Tuning an antibody Fv against a Turicibacter cupin

The target is a cupin from Turicibacter, and the sequence used may be only one domain of the protein.

Target sequence: MSEQNQFYKLKSLNEAQRVIASNSKFRTVYFKFDVGRGLPKHSHNGYATIYVIKGEIGMSFSDGQSYELLTGDFLSFDARVEHDVLATLESEILVTISESLD

The binder is an antibody Fv, starting from: VH: EVQLVESGGGLVQPGGSLRLSCAASGFTFSTGLQHWVRQAPGKGLEWVASIFAIINGMSYADSVKGRFTISADTSKNTAYLQMNSLRAEDTAVYYCARGDLLSQKSKKIDAYWGQGTLVTVSS VL: DIQMTQSPSSLSASVGDRVTITCRASQSADSLEAWYQQKPGKAPKLLIYSKGSGKSGVPSRFSGSRSGTDFTLTISSLQPEDFATYYCQQLNVPPLTFGQGTKVEIK

Predicted complex (target, then binder):
């Protein structure tokens, strides 16, 4: 049994967060953040990516690394290291997490 | 109507384990942030752990890191707290609470608490 | 970590009194604080979220305000049902720390 392909026009979303892909290998979530909002310090047991559709976010990692991501920037990272995401401008991002790549 | 119901508390010896459950109804569990907050007898409130189920994102108080694991099963609308290597200082009423992340909502406040479940860690 | 220093730890007051409770955050934080009321044997109950926005069903005598890192809960005219313990919490950055509580007692 094949799964159906999923198509989204992200510009048409009027939601603060939305799961846009979810399967046994990964999950991709759309977030929209007002300035000063984001994802507070957390970890996920796996690897992740962040792509900035629009805006500006800061990321800080507990190992001392930090990043400023602008529109169009992409970061791949080990999400097991505690990190946060903070929108410094109104932002839209895609977060992909990988749970089971065994 | 939003409800949160904790269960799984009890008496356990030091070094033991318990698993707490937080069953939710009246809202979509996967869209919010779920917390465990504890209160030792006669003491104040202490945040223990949070999960943002949509990204499976987890955070822990330093006092429980490595011993406690928060998780969620969105199909059962339930969050869990697995507590291992329990110590006497973990004795408390454990509350489950729902709150918003810092993602966007500015106008409406959702903060719901369960009734609590007592965990006693004693010889 | 943001510490929340709540004062006073207790106070005695009479019905009708104006009561003020203050929390100070150890760092400048942008704006997500909550105030809770807790009665003995009960779960905490949200009163105020952020700068004075009360939850539906919370009496108008409860208000919150902020000046810099200081956050204040005011009860404009204390009622018999307001004798309880009050907690502040910062919701900006984990650990999501609480103040140590303020017990409001009948005089």
């Amino acid at each position: 049994m094949s799964e159906q392909n999923q198509f989204y026009k992200l510009k048409s979303l009027n939601e603060a967060q939305r799961v846009i892909a979810s399967n046994s290998k990964f999950r991709t979530v759309y977030f929209k953040f007002d300035v000063g909002r984001g994802l507070p310090k957390h970890s996920h047991n796996g690897y992740a990516t962040i792509y900035v559709i629009k805006g500006e976010i800061g990321m800080s990692f507990s190992d001392g690394q930090s990043y400023e991501l602008l529109t169009g920037d992409f970061l791949s990272f080990d999400a097991r290291v505690e990190h946060d995401v903070l929108a410094t401008l109104e932002s839209e991002i895609l977060v992909t997490i990988s749970e089971s790549l065994d | 109507e939003v409800q949160l119901v904790e269960s799984g508390g009890g008496l356990v010896q030091p070094g033991g384990s318990l698993r707490l459950s937080c069953a939710a109804s009246g809202f979509t569990f996967s869209t919010g942030l779920q917390h465990w907050v504890r209160q030792a007898p006669g003491k104040g409130l202490e945040w223990v752990a949070s999960i943002f189920a949509i990204i499976n994102g987890m955070s822990y108080a330093d006092s429980v890191k490595g011993r406690f694991t928060i998780s969620a099963d969105t199909s059962k609308n339930t969050a869990y707290l697995q507590m291992n290597s329990l110590r006497a200082e973990d004795t408390a009423v454990y509350y489950c609470a729902r709150g918003d992340l810092l993602s966007q909502k500015s106008k409406k406040i959702d903060a719901y608490w369960g009734q609590g479940t007592l965990v006693t860690v004693s010889s | 970590d943001i510490q929340m220093t709540q004062s006073p730890s207790s106070l005695s007051a009479s019905v009708g009194d104006r009561v003020t409770i203050t929390c100070r955050a150890s760092q400048s934080a942008d704006s997500l604080e909550a105030w809770y009321q807790q009665k003995p044997g009960k779960a905490p109950k949200l009163l105020i979220y952020s700068k004075g926005s009360g939850k539906s069903g919370v009496p108008s005598r409860f208000s919150g305000s902020r000046s810099g890192t200081d956050f204040t809960l005011t009860i404009s005219s204390l009622q018999p049902e307001d004798f309880a313990t009050y907690y502040c919490q910062q919701l900006n950055v984990p650990p999501l720390t609480f103040g140590q509580g303020t017990k409001v007692e009948i005089k």

The site spans strands bearing Gln17, Val29, Phe31, Arg37 and Leu39, and loops that include Asp34 and Lys41 to Asn45. Target residues have no prefix, while H: and L: mark the binder's heavy and light chains, each numbered sequentially rather than by an antibody scheme. All structures and outcomes here are computed, so better and worse describe predicted interfaces, not measured affinities. Each variant is built on the running best and compared with it.

1. H:T31Y, in CDR-H1, leaves predicted binding about the same. The threonine's backbone hydrogen bond to Gln17 gives way to tyrosine packing against that residue. The exchange appears roughly even, and the starting design remains the running best.

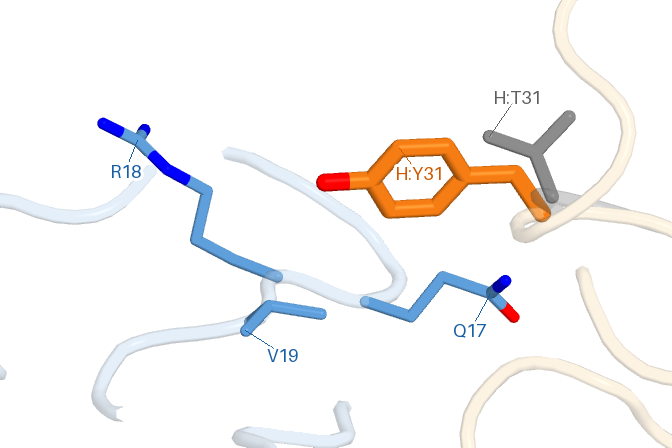
H:T31Y near Gln17, Arg18 and Val19, with the old side chain gray, the new one orange and target residues blue. Only one of the repeated predictions is pictured each time, with dashes for its possible hydrogen bonds; the text follows the consensus of the predictions, so the two can differ.

2. H:G57L, in CDR-H2, brings a large predicted loss. The glycine only grazes His42 and Ser43, and with leucine the complex cannot be placed reliably. There may be no room for a side chain, or the loop may need glycine's backbone freedom.

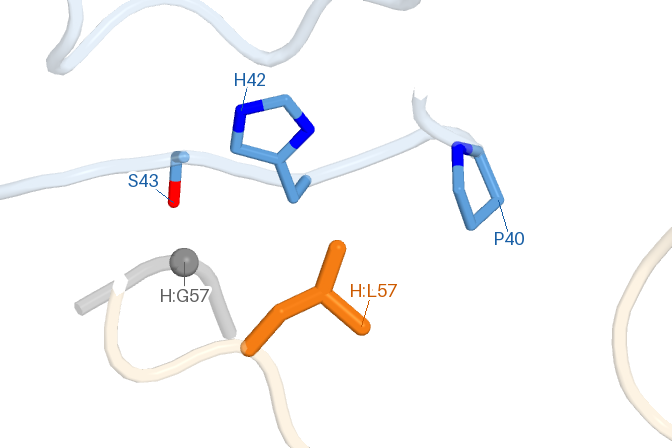
H:G57L beside Pro40, His42 and Ser43.

3. H:L102D, in CDR-H3, is predicted to improve binding. Leucine merely brushes Arg37 and Gly38, whereas aspartate lies against Arg37 and forms a salt bridge with it. Nearby, H:Leu101 gains contact with Phe31, and H:Ser103 and H:Lys105 gain backbone hydrogen bonds to Asp34. Pairing opposite charges plausibly settles the whole loop against the target. This becomes the running best.

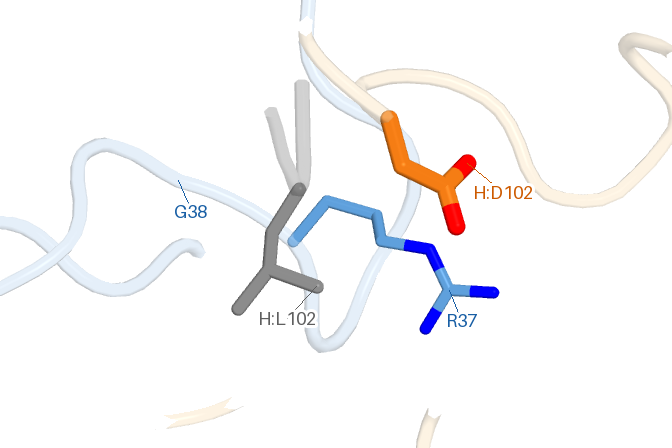
H:L102D with Arg37 and Gly38.

4. H:Q104I+H:S106N, both in CDR-H3, ranks worse. H:Gln104 rests against Ala16 and Asp34; isoleucine keeps Ala16 but trades Asp34 for Lys32 and Phe33. Position H:106 goes from no lasting contact to skimming Arg37. The Arg37 salt bridge, the H:Leu101 contact with Phe31 and the H:Ser103 bond to Asp34 all disappear, though this pair cannot tell us which mutation is responsible.

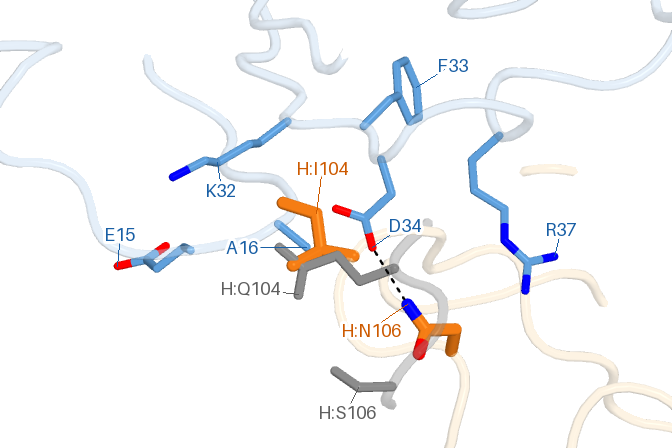
H:Q104I+H:S106N among Ala16, Lys32, Phe33, Asp34 and Arg37.

5. H:K105S+H:S106N is expected to be a weaker binder. Serine preserves the backbone bond to Asp34 but loses the lysine's packing against Val35 and Arg37, while H:Asn106 makes no stable target contact. The Arg37 salt bridge also breaks. Lysine's long side chain may help support that arrangement, but its effect is not isolated.

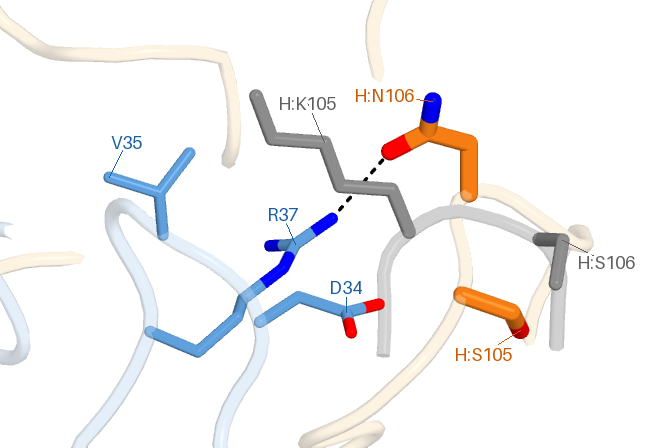
H:K105S+H:S106N near Asp34, Val35 and Arg37.

6. H:I55L+H:M58T, both in CDR-H2, is predicted to impair binding. H:Ile55 nestles among Val29, Phe31, Leu39 and His42; leucine keeps the first two but reaches Val95 instead of the others. Threonine retains the backbone pairing of H:Met58 with Ser43 and adds a hydrogen bond to that residue's backbone. The altered hydrophobic fit may outweigh the added bond, although either mutation could contribute.

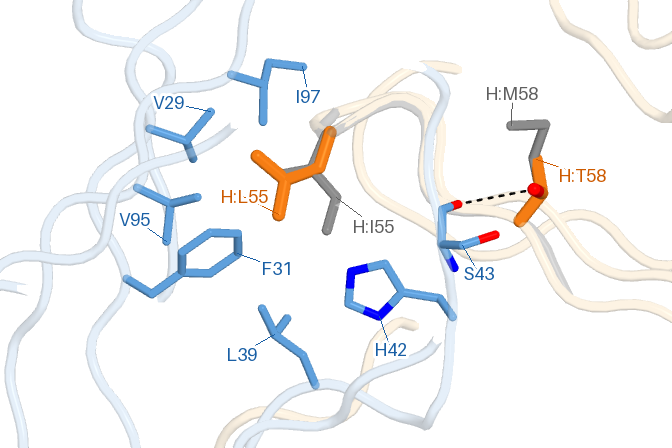
H:I55L+H:M58T with Val29, Phe31, Leu39, His42, Ser43 and Val95.

7. H:Q104I alone gives a predicted loss. Isoleucine leaves Ala16 and Asp34 for Phe31, while H:Leu101 loses Phe31 and H:Ser103 loses both Phe33 and its bond to Asp34. A new hydrophobic contact seems to come at the neighbours' expense, and this mutation could by itself account for the result in variant 4.

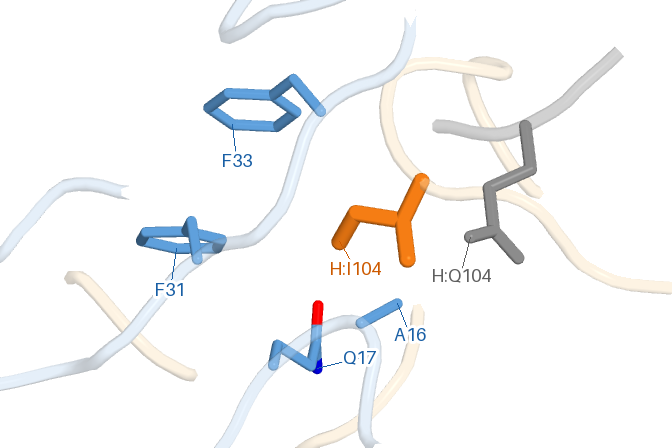
H:Q104I near Ala16, Phe31 and Phe33, with the old binder laid onto the new pose.

8. H:Q104W also ranks worse. Tryptophan lies against Arg37 and Pro40, away from the glutamine's partners. The Arg37 salt bridge is lost, as are the contacts of H:Ile54 and H:Leu101 with Phe31. Like isoleucine, this nonpolar replacement appears to shift how CDR-H3 sits.

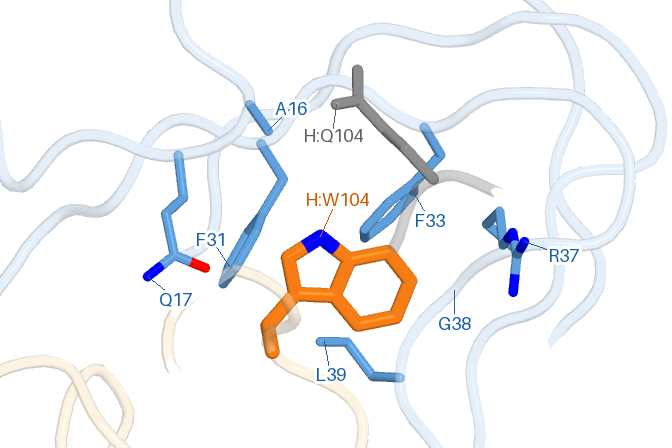
H:Q104W near Ala16, Phe31, Arg37 and Leu39, with the old binder laid onto the new pose.

9. H:F52Y, in CDR-H2, is expected to be a much weaker binder. The ring still meets Phe31 and Leu39, and both the tyrosine and the H:Ser30 backbone gain hydrogen bonds to Gln17. However, CDR-H3 loses the Arg37 salt bridge, the H:Leu101 contact with Phe31 and the H:Gln104 contact with Asp34. Accommodating the hydroxyl may move the binder enough to disturb that loop.

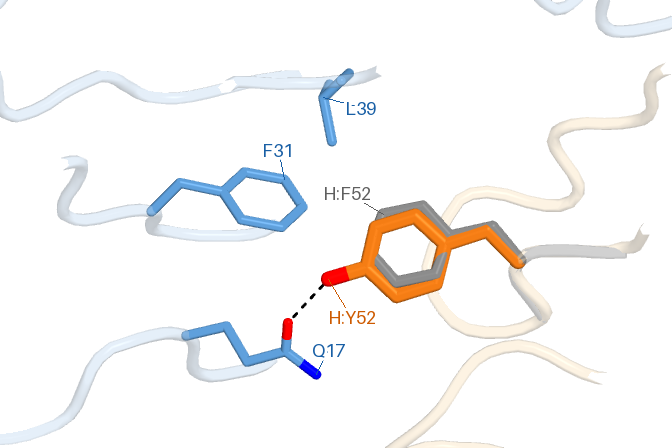
H:F52Y with Gln17, Phe31 and Leu39.

10. H:I55E+H:L101Y, spanning CDR-H2 and CDR-H3, ranks far worse. Both original side chains cover Phe31 and Leu39, and the variant yields no trustworthy pose. Burying glutamate on this nonpolar surface is probably costly, and tyrosine may crowd it, but the two effects cannot be separated.

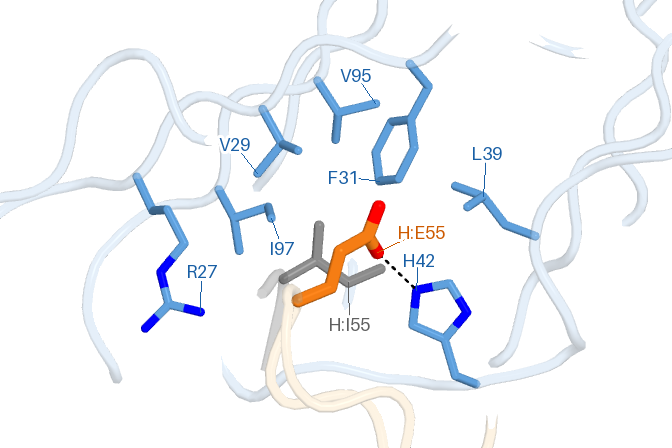
H:I55E among Val29, Phe31, Leu39 and His42.

11. L:D30M, in CDR-L1, is predicted to weaken binding. Neither residue holds a contact with the target, yet H:Leu101 loses Phe31, and H:Ser103 and H:Gln104 lose their contacts with Asp34. The contacts do not explain how this mutation reaches CDR-H3.

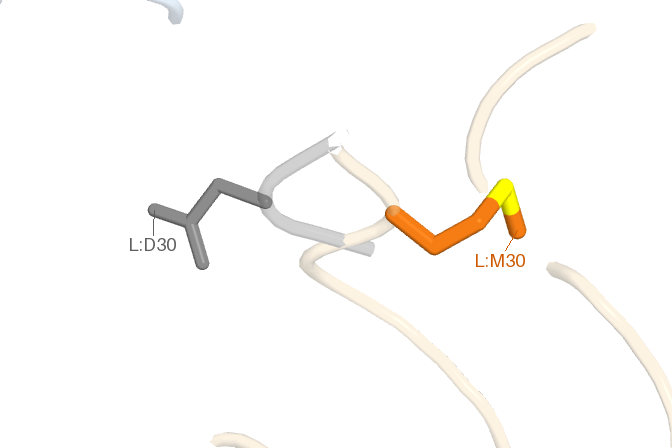
L:D30M with the old binder laid onto the new pose and no target residue close enough to draw.

12. H:I54L+L:P94Y, in CDR-H2 and CDR-L3, produces a large predicted loss. Leucine keeps Gln17, Val19, Val29 and the backbone bond to Arg27, but loses Phe31. Tyrosine contacts Pro40 where proline contacted Lys41. H:Ser59 gains a bond to the Lys41 backbone and H:Leu101 moves from Phe31 to Pro40, while H:Ser103 and H:Gln104 let go of Asp34. This suggests an unfavourable shift toward Pro40, which either mutation might cause.

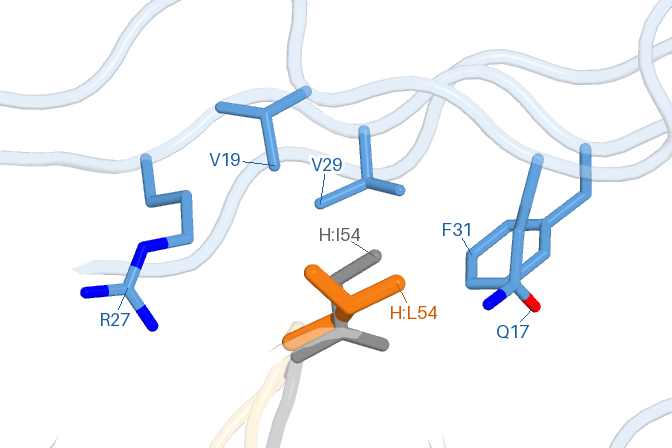
H:I54L with Gln17, Val19, Arg27, Val29 and Phe31.

13. H:I55T is predicted to impair binding severely, and no dependable pose emerges. Threonine branches like isoleucine but is smaller and polar, so it probably covers Val29, Phe31 and Leu39 poorly. As a single mutation, it shows directly how sensitive the prediction is to this position.

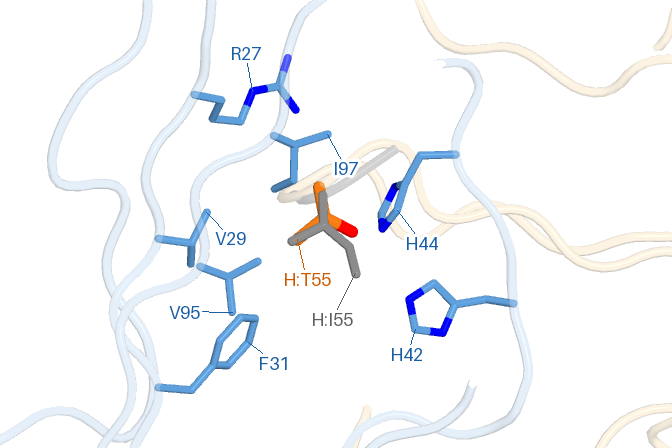
H:I55T near Val29, Phe31 and His42.

14. H:N56H+L:P94W ranks far worse. In CDR-H2, the asparagine's backbone bond to His44 is replaced by histidine packing against His44 and Ile97. Tryptophan adds Pro40 to the proline's Lys41 contact and, like H:Ser59, bonds to the Lys41 backbone. Meanwhile H:Ile54 and H:Leu101 lose Phe31, and the Arg37 salt bridge breaks. The resemblance to variant 12 casts suspicion on a large ring at L:94, though neither variant isolates it.

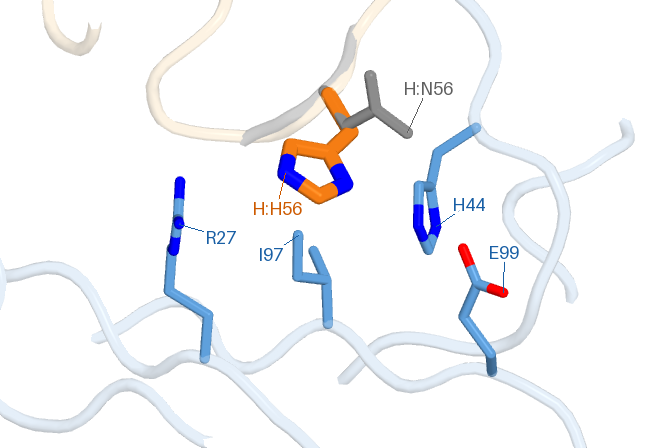
H:N56H near Arg27, His44 and Ile97.

15. H:I55V+H:L101E is expected to bind much more weakly. Valine retains only Phe31 of the isoleucine's partners, and glutamate gives up the leucine's hold on Phe31 and Leu39. H:Gln104 picks up Arg37, but the salt bridge goes, along with the H:Ser103 contacts to Phe33 and Asp34. Shrinking one side chain and charging the other likely leaves the hydrophobic patch poorly covered.

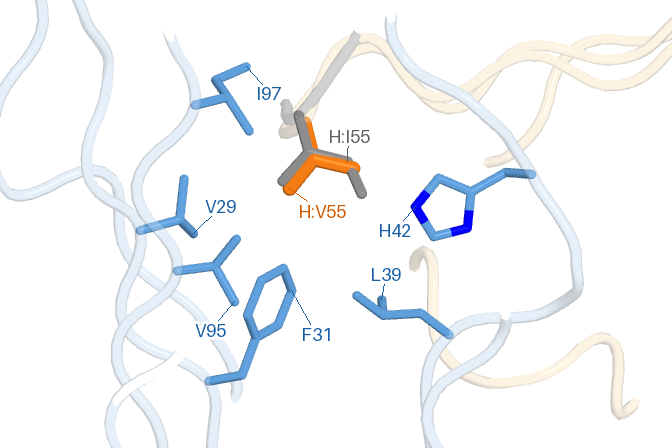
H:I55V with Val29, Phe31, Leu39 and His42.

16. H:N56D+H:S106N gives a predicted gain. Where asparagine has a backbone bond to His44, aspartate both hydrogen-bonds to that residue and lies against it. Position H:106 has no lasting target contact before or after. The gain comes despite H:Ile54 losing Phe31, H:Ile55 losing Val29 and H:Gln104 losing Asp34. A carboxylate is a good partner for histidine, making H:N56D the likelier cause, but it is not tested alone. Both mutations enter the running best.

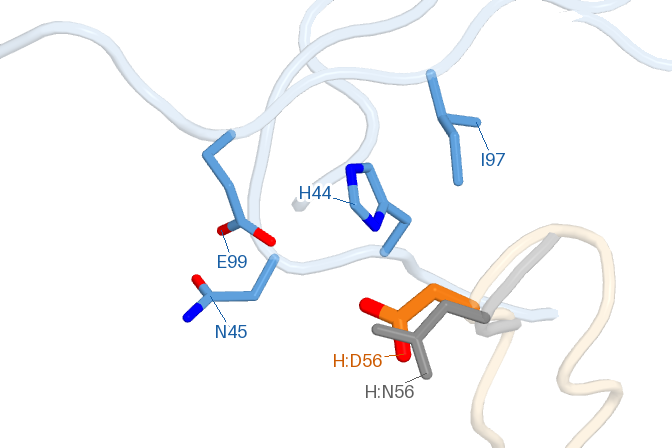
H:N56D with His44, Asn45 and Ile97.

17. H:Q104I, on this new background, ranks far worse. Glutamine now touches Ala16 and hydrogen-bonds to the Lys32 backbone, which an isoleucine side chain cannot do; the replacement finds no stable contact. H:Ile54 gains Gln17, but H:Leu101 loses Phe31, H:Asp102 stops packing against Arg37 and H:Ser103 loses its Asp34 bond. Again, glutamine appears to hold CDR-H3 in place.

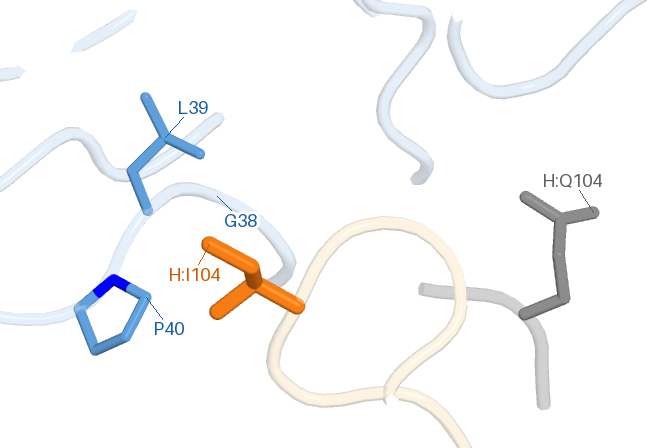
H:Q104I near Gly38, Leu39 and Pro40, with the old binder laid onto the new pose.

The best design overall is variant 16, carrying H:N56D+H:L102D+H:S106N. It ranks far better than the start and has a confidently predicted interface.

Final sequence: VH: EVQLVESGGGLVQPGGSLRLSCAASGFTFSTGLQHWVRQAPGKGLEWVASIFAIIDGMSYADSVKGRFTISADTSKNTAYLQMNSLRAEDTAVYYCARGDLDSQKNKKIDAYWGQGTLVTVSS VL: DIQMTQSPSSLSASVGDRVTITCRASQSADSLEAWYQQKPGKAPKLLIYSKGSGKSGVPSRFSGSRSGTDFTLTISSLQPEDFATYYCQQLNVPPLTFGQGTKVEIK

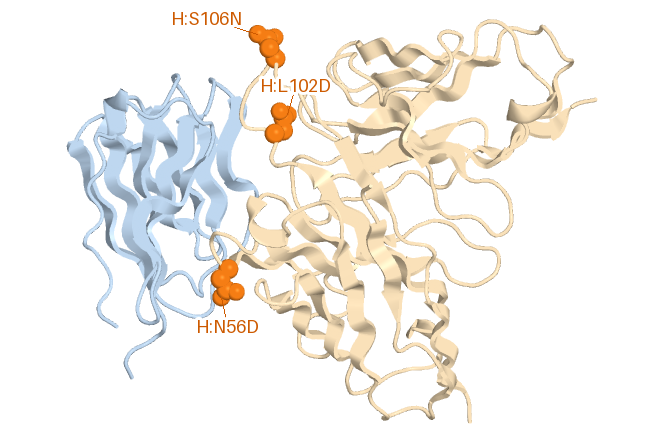
The final complex, with the target pale blue, the binder pale orange and side chains that differ from the start as orange spheres.

For this target, the predictions favor closely fitted nonpolar side chains over Val19, Val29, Phe31 and Leu39, supplied by H:Phe52, H:Ile54, H:Ile55 and H:Leu101. Around that core, they favor aspartate at H:102 opposite Arg37 and, less certainly, at H:56 beside His44. Glutamine is preferred at H:104, within a stretch where H:Ser103 and H:Lys105 make backbone bonds to Asp34. The modelled interface also retains backbone bonds to Gln17, Arg27, Lys41 and Ser43, and a salt bridge from framework H:Lys65 to Glu82.

The predictions argue against polar or smaller residues at H:55, a hydroxyl on H:Phe52, bulk at H:Gly57 and hydrophobic replacements at H:104. Evidence from paired mutations also cautions against charge at H:101 and large rings at L:94. Above all, they disfavor new contacts that come at the cost of CDR-H3's hold on Phe31, Asp34 and Arg37.